# Reviewing a minibinder against an ASCH domain-containing protein

A tryptophan on one of the target's helices is the most distinctive residue of this site, which is lined largely with aliphatic side chains and includes several charged ones. The target is an ASCH domain-containing protein from a Verrucomicrobiota bacterium, and the binder is a 72-residue helical minibinder.

Target sequence: MRTFLRRSKDATLAFTARVASNRWLKGIGEMTELSIDTKRRRVRVRLELLGEAEPIEVDITKYSLKNKESAARLTIEEATASREWLAVALREFVVGRTIDLPAKAGTLLKLLT

Starting binder sequence: SEERRLARLFRSRRRYRRVAVVLRLVSIIAAALGAAGDEDAEESVAYVERRARRIARRFGRRFERWFRRRAQ

Backbone model:
Amino acid sequence: MRTFLRRSKDATLAFTARVASNRWLKGIGEMTELSIDTKRRRVRVRLELLGEAEPIEVDITKYSLKNKESAARLTIEEATASREWLAVALREFVVGRTIDLPAKAGTLLKLLT
Amino acid sequence: SEERRLARLFRSRRRYRRVAVVLRLVSIIAAALGAAGDEDAEESVAYVERRARRIARRFGRRFERWFRRRAQ
Repeated sequence: MRTFLRRSKDATLAFTARVASNRWLKGIGEMTELSIDTKRRRVRVRLELLGEAEPIEVDITKYSLKNKESAARLTIEEATASREWLAVALREFVVGRTIDLPAKAGTLLKLLT
Repeated sequence: SEERRLARLFRSRRRYRRVAVVLRLVSIIAAALGAAGDEDAEESVAYVERRARRIARRFGRRFERWFRRRAQ
């Protein structure tokens, strides 16, 4: 249980995800804030899109992650958004869905050699 | 043509695009959360981008089907 190491890991995850997001958003908007709290299992996003007067905020208020030797299983369990139609879409398409995330190829190769 | 049909039914492609954008961003975040424990910055970013595309395709099909049903 090391709070400093957890904060560093949370910052690394948020940095990686924000970089990937802003690469994809190039020319259509910007993710101006992303915070990940792996202790509370929460994620907060602030998004500014071209053509929108107000920022869009999305909060993943609860997720679960179960790590297995060769895969991770992620479920987003609760999410809210600053726009009701977006909150409805998140509940329909994202909330309650389990996502299987295979281990990195390097990890699998190490086990096989 | 299917995209044109959907746009006509809802009169606003802006809302459709915004949901698609957010679903893509959620896919990127999900991929990053699943990469916890792998600290190689280049591999972590590349991994996230690859996995996010796969997740986003799954959500994209679901979203298009849902959008069609609400348009009926």

Every structure and effect described here is a prediction, with no binding measurement behind it. Each variant is built on the current lead, initially the starting design, and compared with it.

## 1. Leu25→Lys

Leu25, in the binder's first helix, rests against target Ser21, Leu25, Met31 and Leu47. With lysine here, the variant ranks lower. The lysine hydrogen-bonds to Ser21 and still touches the other three, but that bond probably cannot repay the cost of placing a charge among nonpolar side chains.

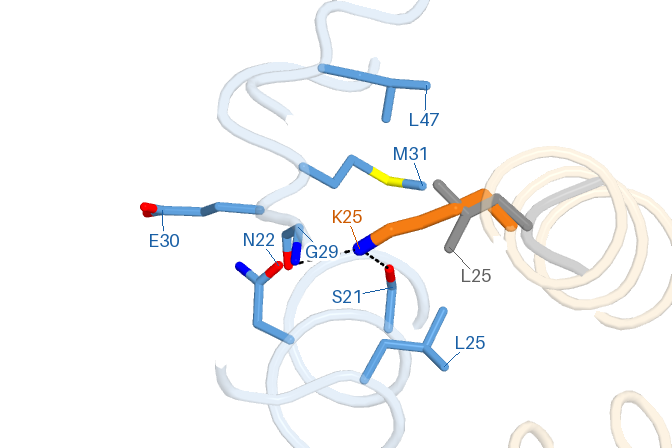
Leu25→Lys, with the old side chain in gray, the new one in orange, and target residues including Ser21, Leu25, Met31 and Leu47 in blue. Dashes in these pictures mark polar contacts in a single prediction; the text follows the consensus of the predictions, so the two can differ.

## 2. Arg14→Ser

Arg14 of the binder's first helix only grazes target Gly51 and Glu52. The variant comes out about level with the current lead and is not kept. Serine makes no lasting target contact, which suggests that the arginine contributes little in this design.

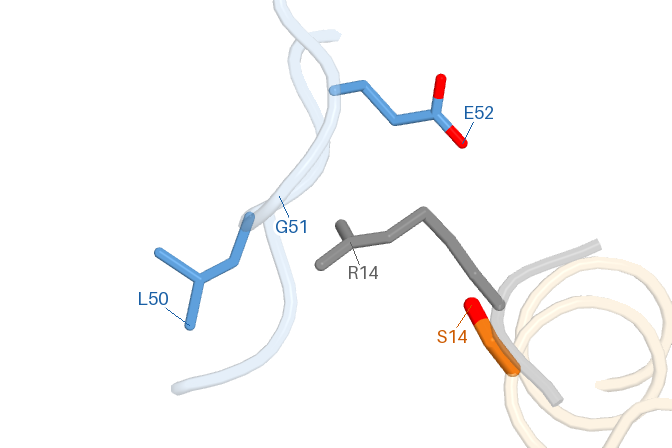
Arg14→Ser beside target Leu50, Gly51 and Glu52.

## 3. Ile28→Gln

Binder Ile28, also in the first helix, lies across Ala17, Ala20 and Ser21 of a target helix. Glutamine comes out behind in the prediction. It keeps only the Ala20 contact, so this patch of small residues seems to prefer a branched, nonpolar partner.

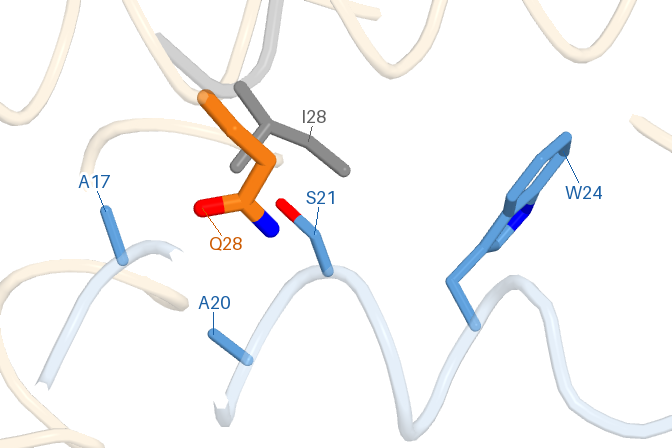
Ile28→Gln with target Ala17, Ala20, Ser21 and Trp24.

## 4. Arg24→Ala

From the binder's first helix, Arg24 leans on the target's tryptophan, Trp24. Shortening it to alanine leaves the ranking essentially unchanged, and the current lead stays. Alanine still touches the ring, and binder Ile28 and Ala52 now reach it too, perhaps compensating for the missing side chain.

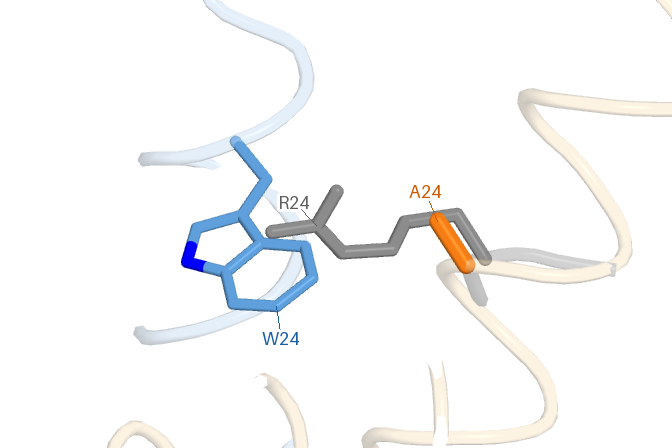
Arg24→Ala next to target Trp24.

## 5. Arg18→Ala

Binder Arg18, in the first helix, forms a salt bridge with target Glu52 and lies against Leu49 and Trp85. The alanine variant ranks about the same and is not carried forward. Only the Trp85 contact survives at this position, so the salt bridge appears dispensable here.

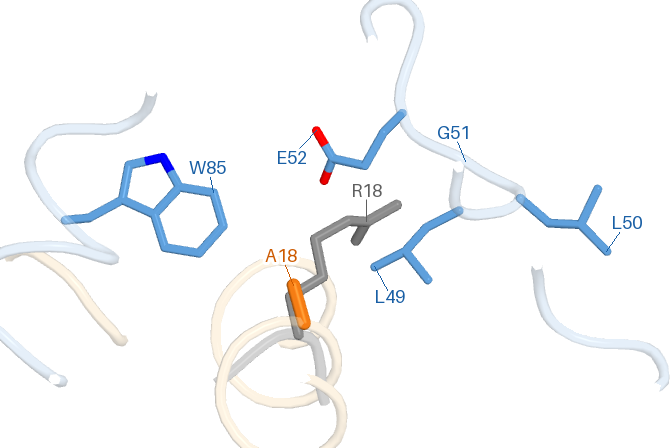
Arg18→Ala among target Leu49, Glu52 and Trp85.

## 6. Phe59→Arg

Phe59, in the binder's second helix, sits against target Val94. This substitution falls far behind in the prediction. The binder can no longer be placed reliably, so its new contacts are unknown. Plausibly, a positive charge is unwelcome on a nonpolar patch close to target Arg97.

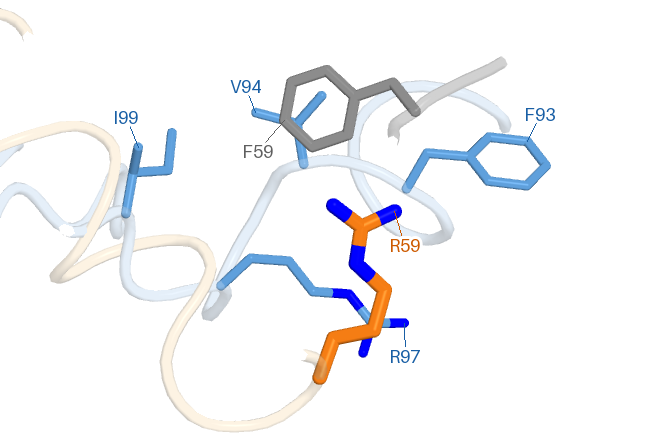
Phe59→Arg, overlaid on the earlier design's pose, with target Phe93, Val94, Arg97 and Ile99.

## 7. Arg24→Phe

Binder Arg24, which touches target Trp24, now becomes aromatic. The result ranks lower than the current lead. Phenylalanine also touches Trp24, so the contacts do not explain the drop. Since alanine is tolerated, a rigid, bulky ring may simply be harder to accommodate.

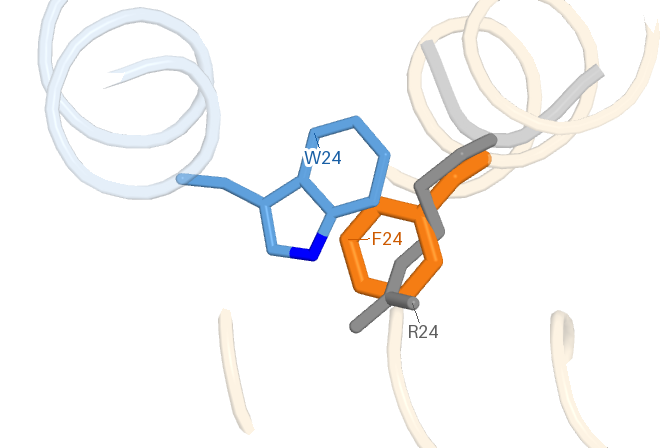
Arg24→Phe next to target Trp24.

## 8. Tyr47→Met

Tyr47 of the binder's second helix brushes target Pro102 and Lys104. The prediction hardly separates the variant from the current lead, and tyrosine stays. Methionine only skims Lys104, consistent with a peripheral position.

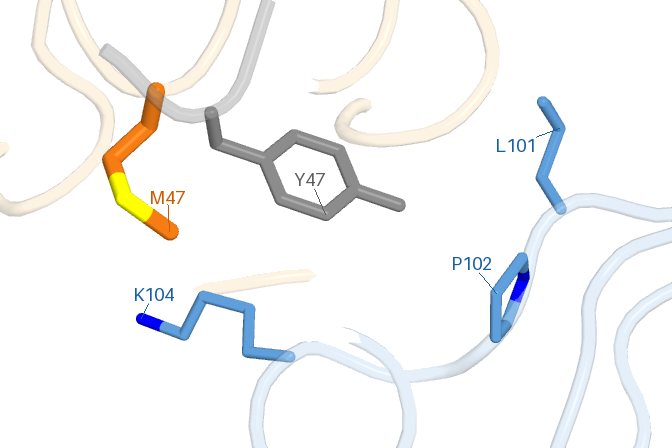
Tyr47→Met near target Leu101, Pro102 and Lys104.

## 9. Val21→Ala

In the binder's first helix, Val21 contacts target Trp24 and Leu49. Alanine comes out ahead in the prediction, and this variant becomes the current lead. The alanine itself only grazes target Leu25, but binder Ile28 gains contact with Trp24, while binder Ala35 meets target Leu13 and makes a backbone hydrogen bond to Lys9. The smaller side chain may let the helix settle more favorably.

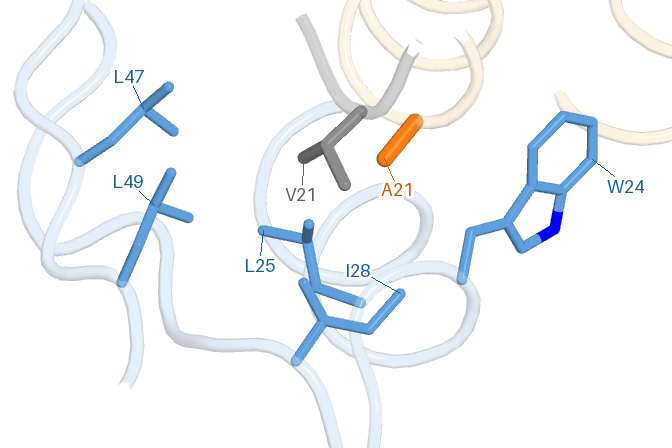
Val21→Ala with target Trp24, Leu25, Ile28, Leu47 and Leu49.

## 10. Ile28→Asn

Binder Ile28 now covers target Ala17, Ala20, Ser21 and Trp24. Replacing it with asparagine ranks far lower. A hydrogen bond to Ser21 takes the place of all that packing, and binder Ala52 and Arg53 lose Trp24 as well. As with glutamine, an amide seems a poor replacement for hydrocarbon on this surface.

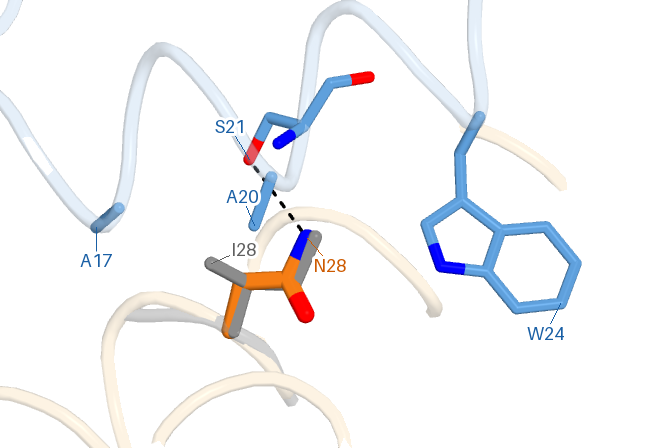
Ile28→Asn facing target Ala17, Ala20, Ser21 and Trp24.

## 11. Gly37→Glu and Val45→Pro

Gly37 ends the binder's first helix, just within reach of target Leu65. Binder Val45, near the start of the second helix, touches target Thr16, Val19, Ala20 and Arg23. Together the substitutions rank higher, and both join Ala21 in the current lead.

Glu37 now rests on Leu65, while Pro45 keeps the valine's partners except Arg23. The added packing may help, as may proline's rigidity at a helix start, but neither substitution is tested alone.

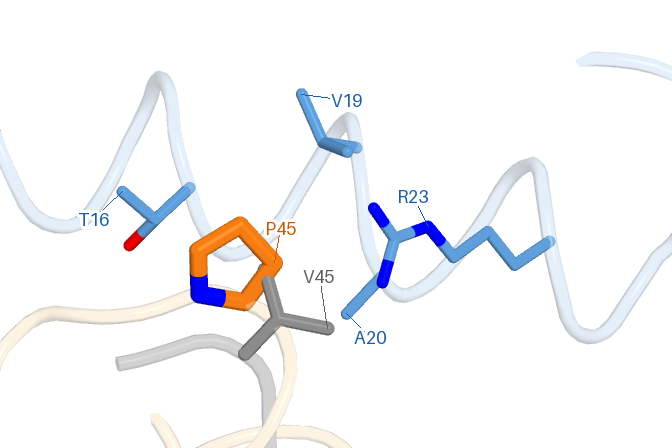
Val45→Pro with target Thr16, Val19, Ala20 and Arg23.

## 12. Arg18→Gln and Leu25→Ala

In the current lead, binder Arg18 pairs with target Glu52, touches Trp85 and lies near the like charge of Arg83. Binder Leu25 contacts target Val45. The variant comes out far behind in the prediction.

The binder shifts on the target. Gln18 hydrogen-bonds to Glu52 and touches Leu49 and Trp85, whereas Ala25 scarcely reaches target Ser21 and Met31. Lost leucine packing is the likelier cause, given that position 18 tolerates alanine in the starting design, though the two effects are not separated.

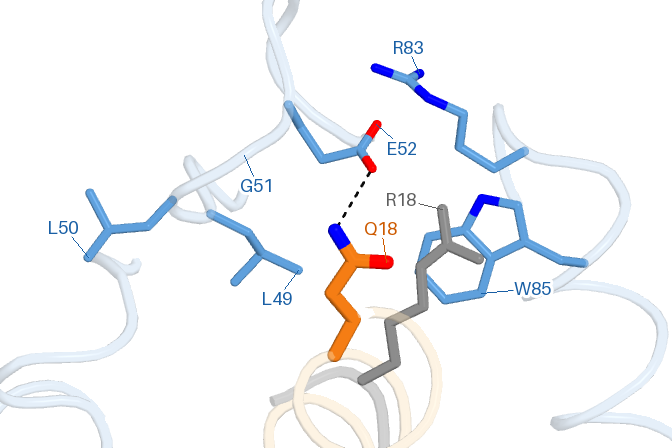
Arg18→Gln among target Leu49, Glu52, Arg83 and Trp85.

## 13. Leu9→Tyr and Asp38→Leu

Leu9, early in the binder's first helix, has no stable target contact. Asp38, in the binder's connecting loop, touches target Lys104 and hydrogen-bonds to the backbone of Ala105, while its own backbone bonds to target Lys9. This pair ranks far lower.

Tyr9 finds no partner either. Leu38 touches only target Ala103, and binder Ala35 loses Lys9 and Leu13. Disruption of the loop's hydrogen bonds is a likely explanation, although a role for the tyrosine cannot be excluded.

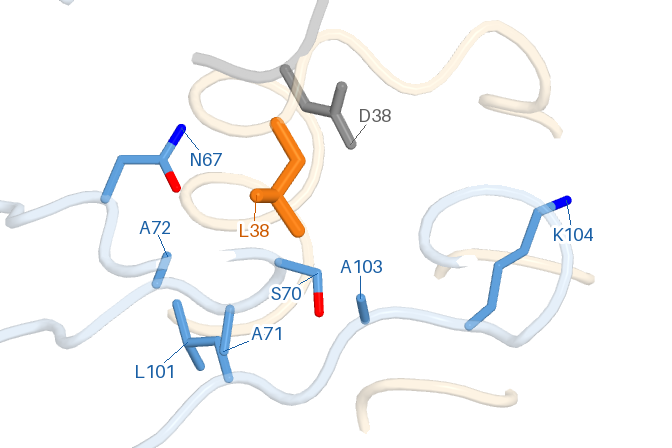
Asp38→Leu near target Leu101, Ala103 and Lys104.

## 14. Ala36→Asp and Arg57→Glu

Ala36, late in the binder's first helix, lightly touches target Lys9, Asp10, Leu13 and Thr38. Binder Arg57, in the second helix, has no regular target partner. The prediction puts this variant behind the current lead.

Neither new residue holds a target contact. Nearby, binder Ala35 loses target Lys9 and Leu13, and binder Glu37 loses target Leu65. A carboxylate near target Asp10 may unsettle this end of the helix, but the charge reversal at position 57 could also matter.

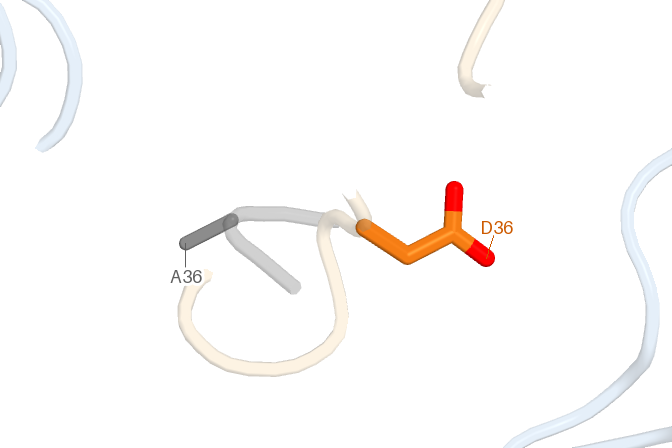
Ala36→Asp, with the old binder overlaid on the new pose and no target residue near enough to draw.

## 15. Ile28→Asn and Gly34→Met

Binder Ile28 spans target Ala17, Ala20, Ser21 and Trp24, while Gly34, further along the same helix, grazes target Leu101. The combination ranks far lower. Met34 reaches target Ala72, Leu74, Ile99 and Leu101, but Asn28 again offers only a hydrogen bond to Ser21. Asparagine alone gives a large drop in variant 10, so it probably masks any benefit from the methionine.

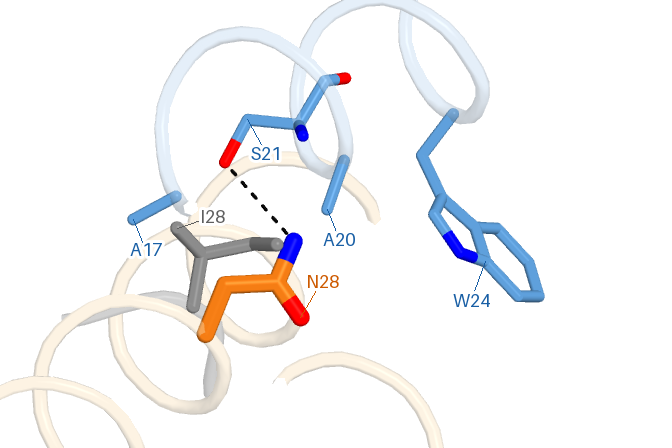
Ile28→Asn with target Ala17, Ala20, Ser21 and Trp24.

## 16. Phe10→Leu and Ile28→Asn

Phe10, in the binder's first helix, makes no persistent target contact, while binder Ile28 covers the patch from target Ala17 to Trp24. Changing both leaves the variant far behind in the prediction. Leu10 gains no partner, and Asn28 trades its packing for the bond to target Ser21, which again seems sufficient to explain the loss.

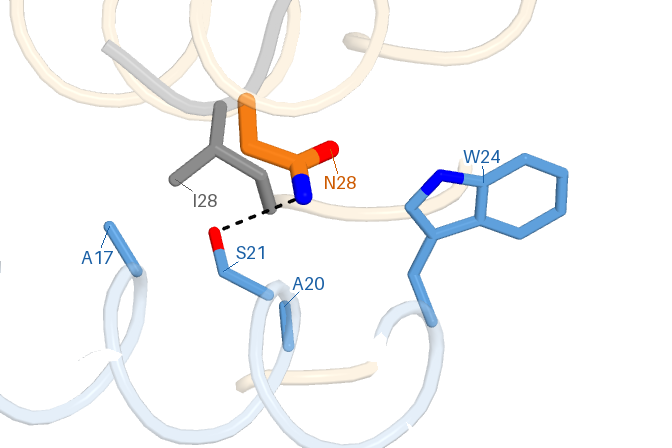
Ile28→Asn beside target Ala17, Ala20, Ser21 and Trp24.

## 17. Ala30→Thr and Ala36→Asp

Both positions lie in the binder's first helix. Ala30 skims target Leu74, Ile99 and Leu101, and Ala36 brushes target Lys9, Asp10, Leu13 and Thr38. The variant ranks lower.

Thr30 makes fuller contact with its nonpolar neighbors, but Asp36 only grazes Thr38, and binder Ala35 again loses Lys9 and Leu13. The resemblance to variant 14 points toward the aspartate, without isolating it.

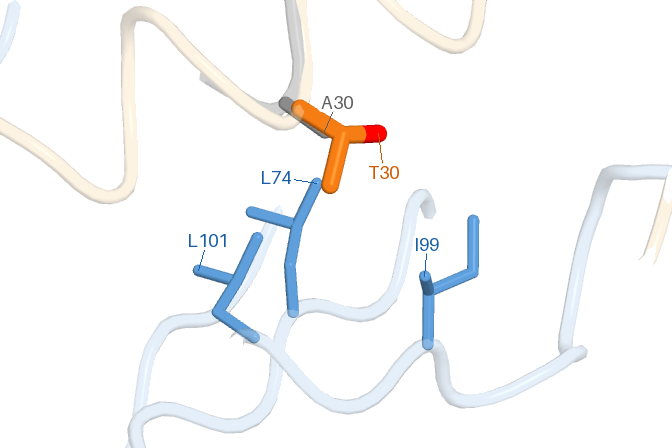
Ala30→Thr facing target Leu74, Ile99 and Leu101.

## The resulting design

The best design overall is variant 11, which carries Val21→Ala, Gly37→Glu and Val45→Pro. It ranks far higher than the starting design, and its interface is predicted with confidence.

Final binder sequence: SEERRLARLFRSRRRYRRVAAVLRLVSIIAAALGAAEDEDAEESPAYVERRARRIARRFGRRFERWFRRRAQ

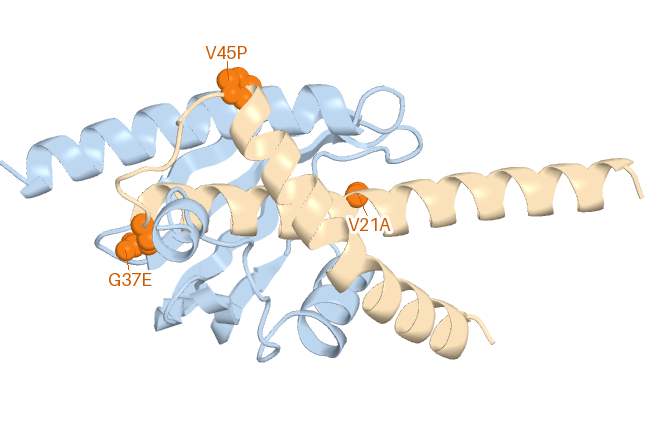
The whole final complex, with the target in pale blue, the binder in pale orange and the side chains that differ from the start as orange spheres.

## What this target wants from a binder

The predictions favor a nonpolar center. The clearest case is binder Ile28, covering target Ala17, Ala20, Ser21 and Trp24. Binder Leu25 and Phe59, which end up against target Val45 and Ile99 respectively, also appear to need sizeable hydrophobic side chains. Binder Ile29 and Leu33 on the target's strands, and Phe63 and Trp66 at target Phe93, extend the modelled interface but are untested.

Around this center, the predictions favor a small residue at binder position 21, glutamate at 37 together with proline at 45, and probably alanine at 36 and a hydrogen-bonding aspartate at 38. Positions 14, 18, 24 and 47 each tolerate a substitution in the starting design, although the first three make further contacts in the final one.

The changes to avoid are amides at binder position 28, positive charges at 25 or 59, phenylalanine at 24 and, less certainly, alanine at 25, aspartate at 36 and leucine at 38. At both 25 and 28, the predictions prefer a nonpolar side chain to one that hydrogen-bonds to target Ser21.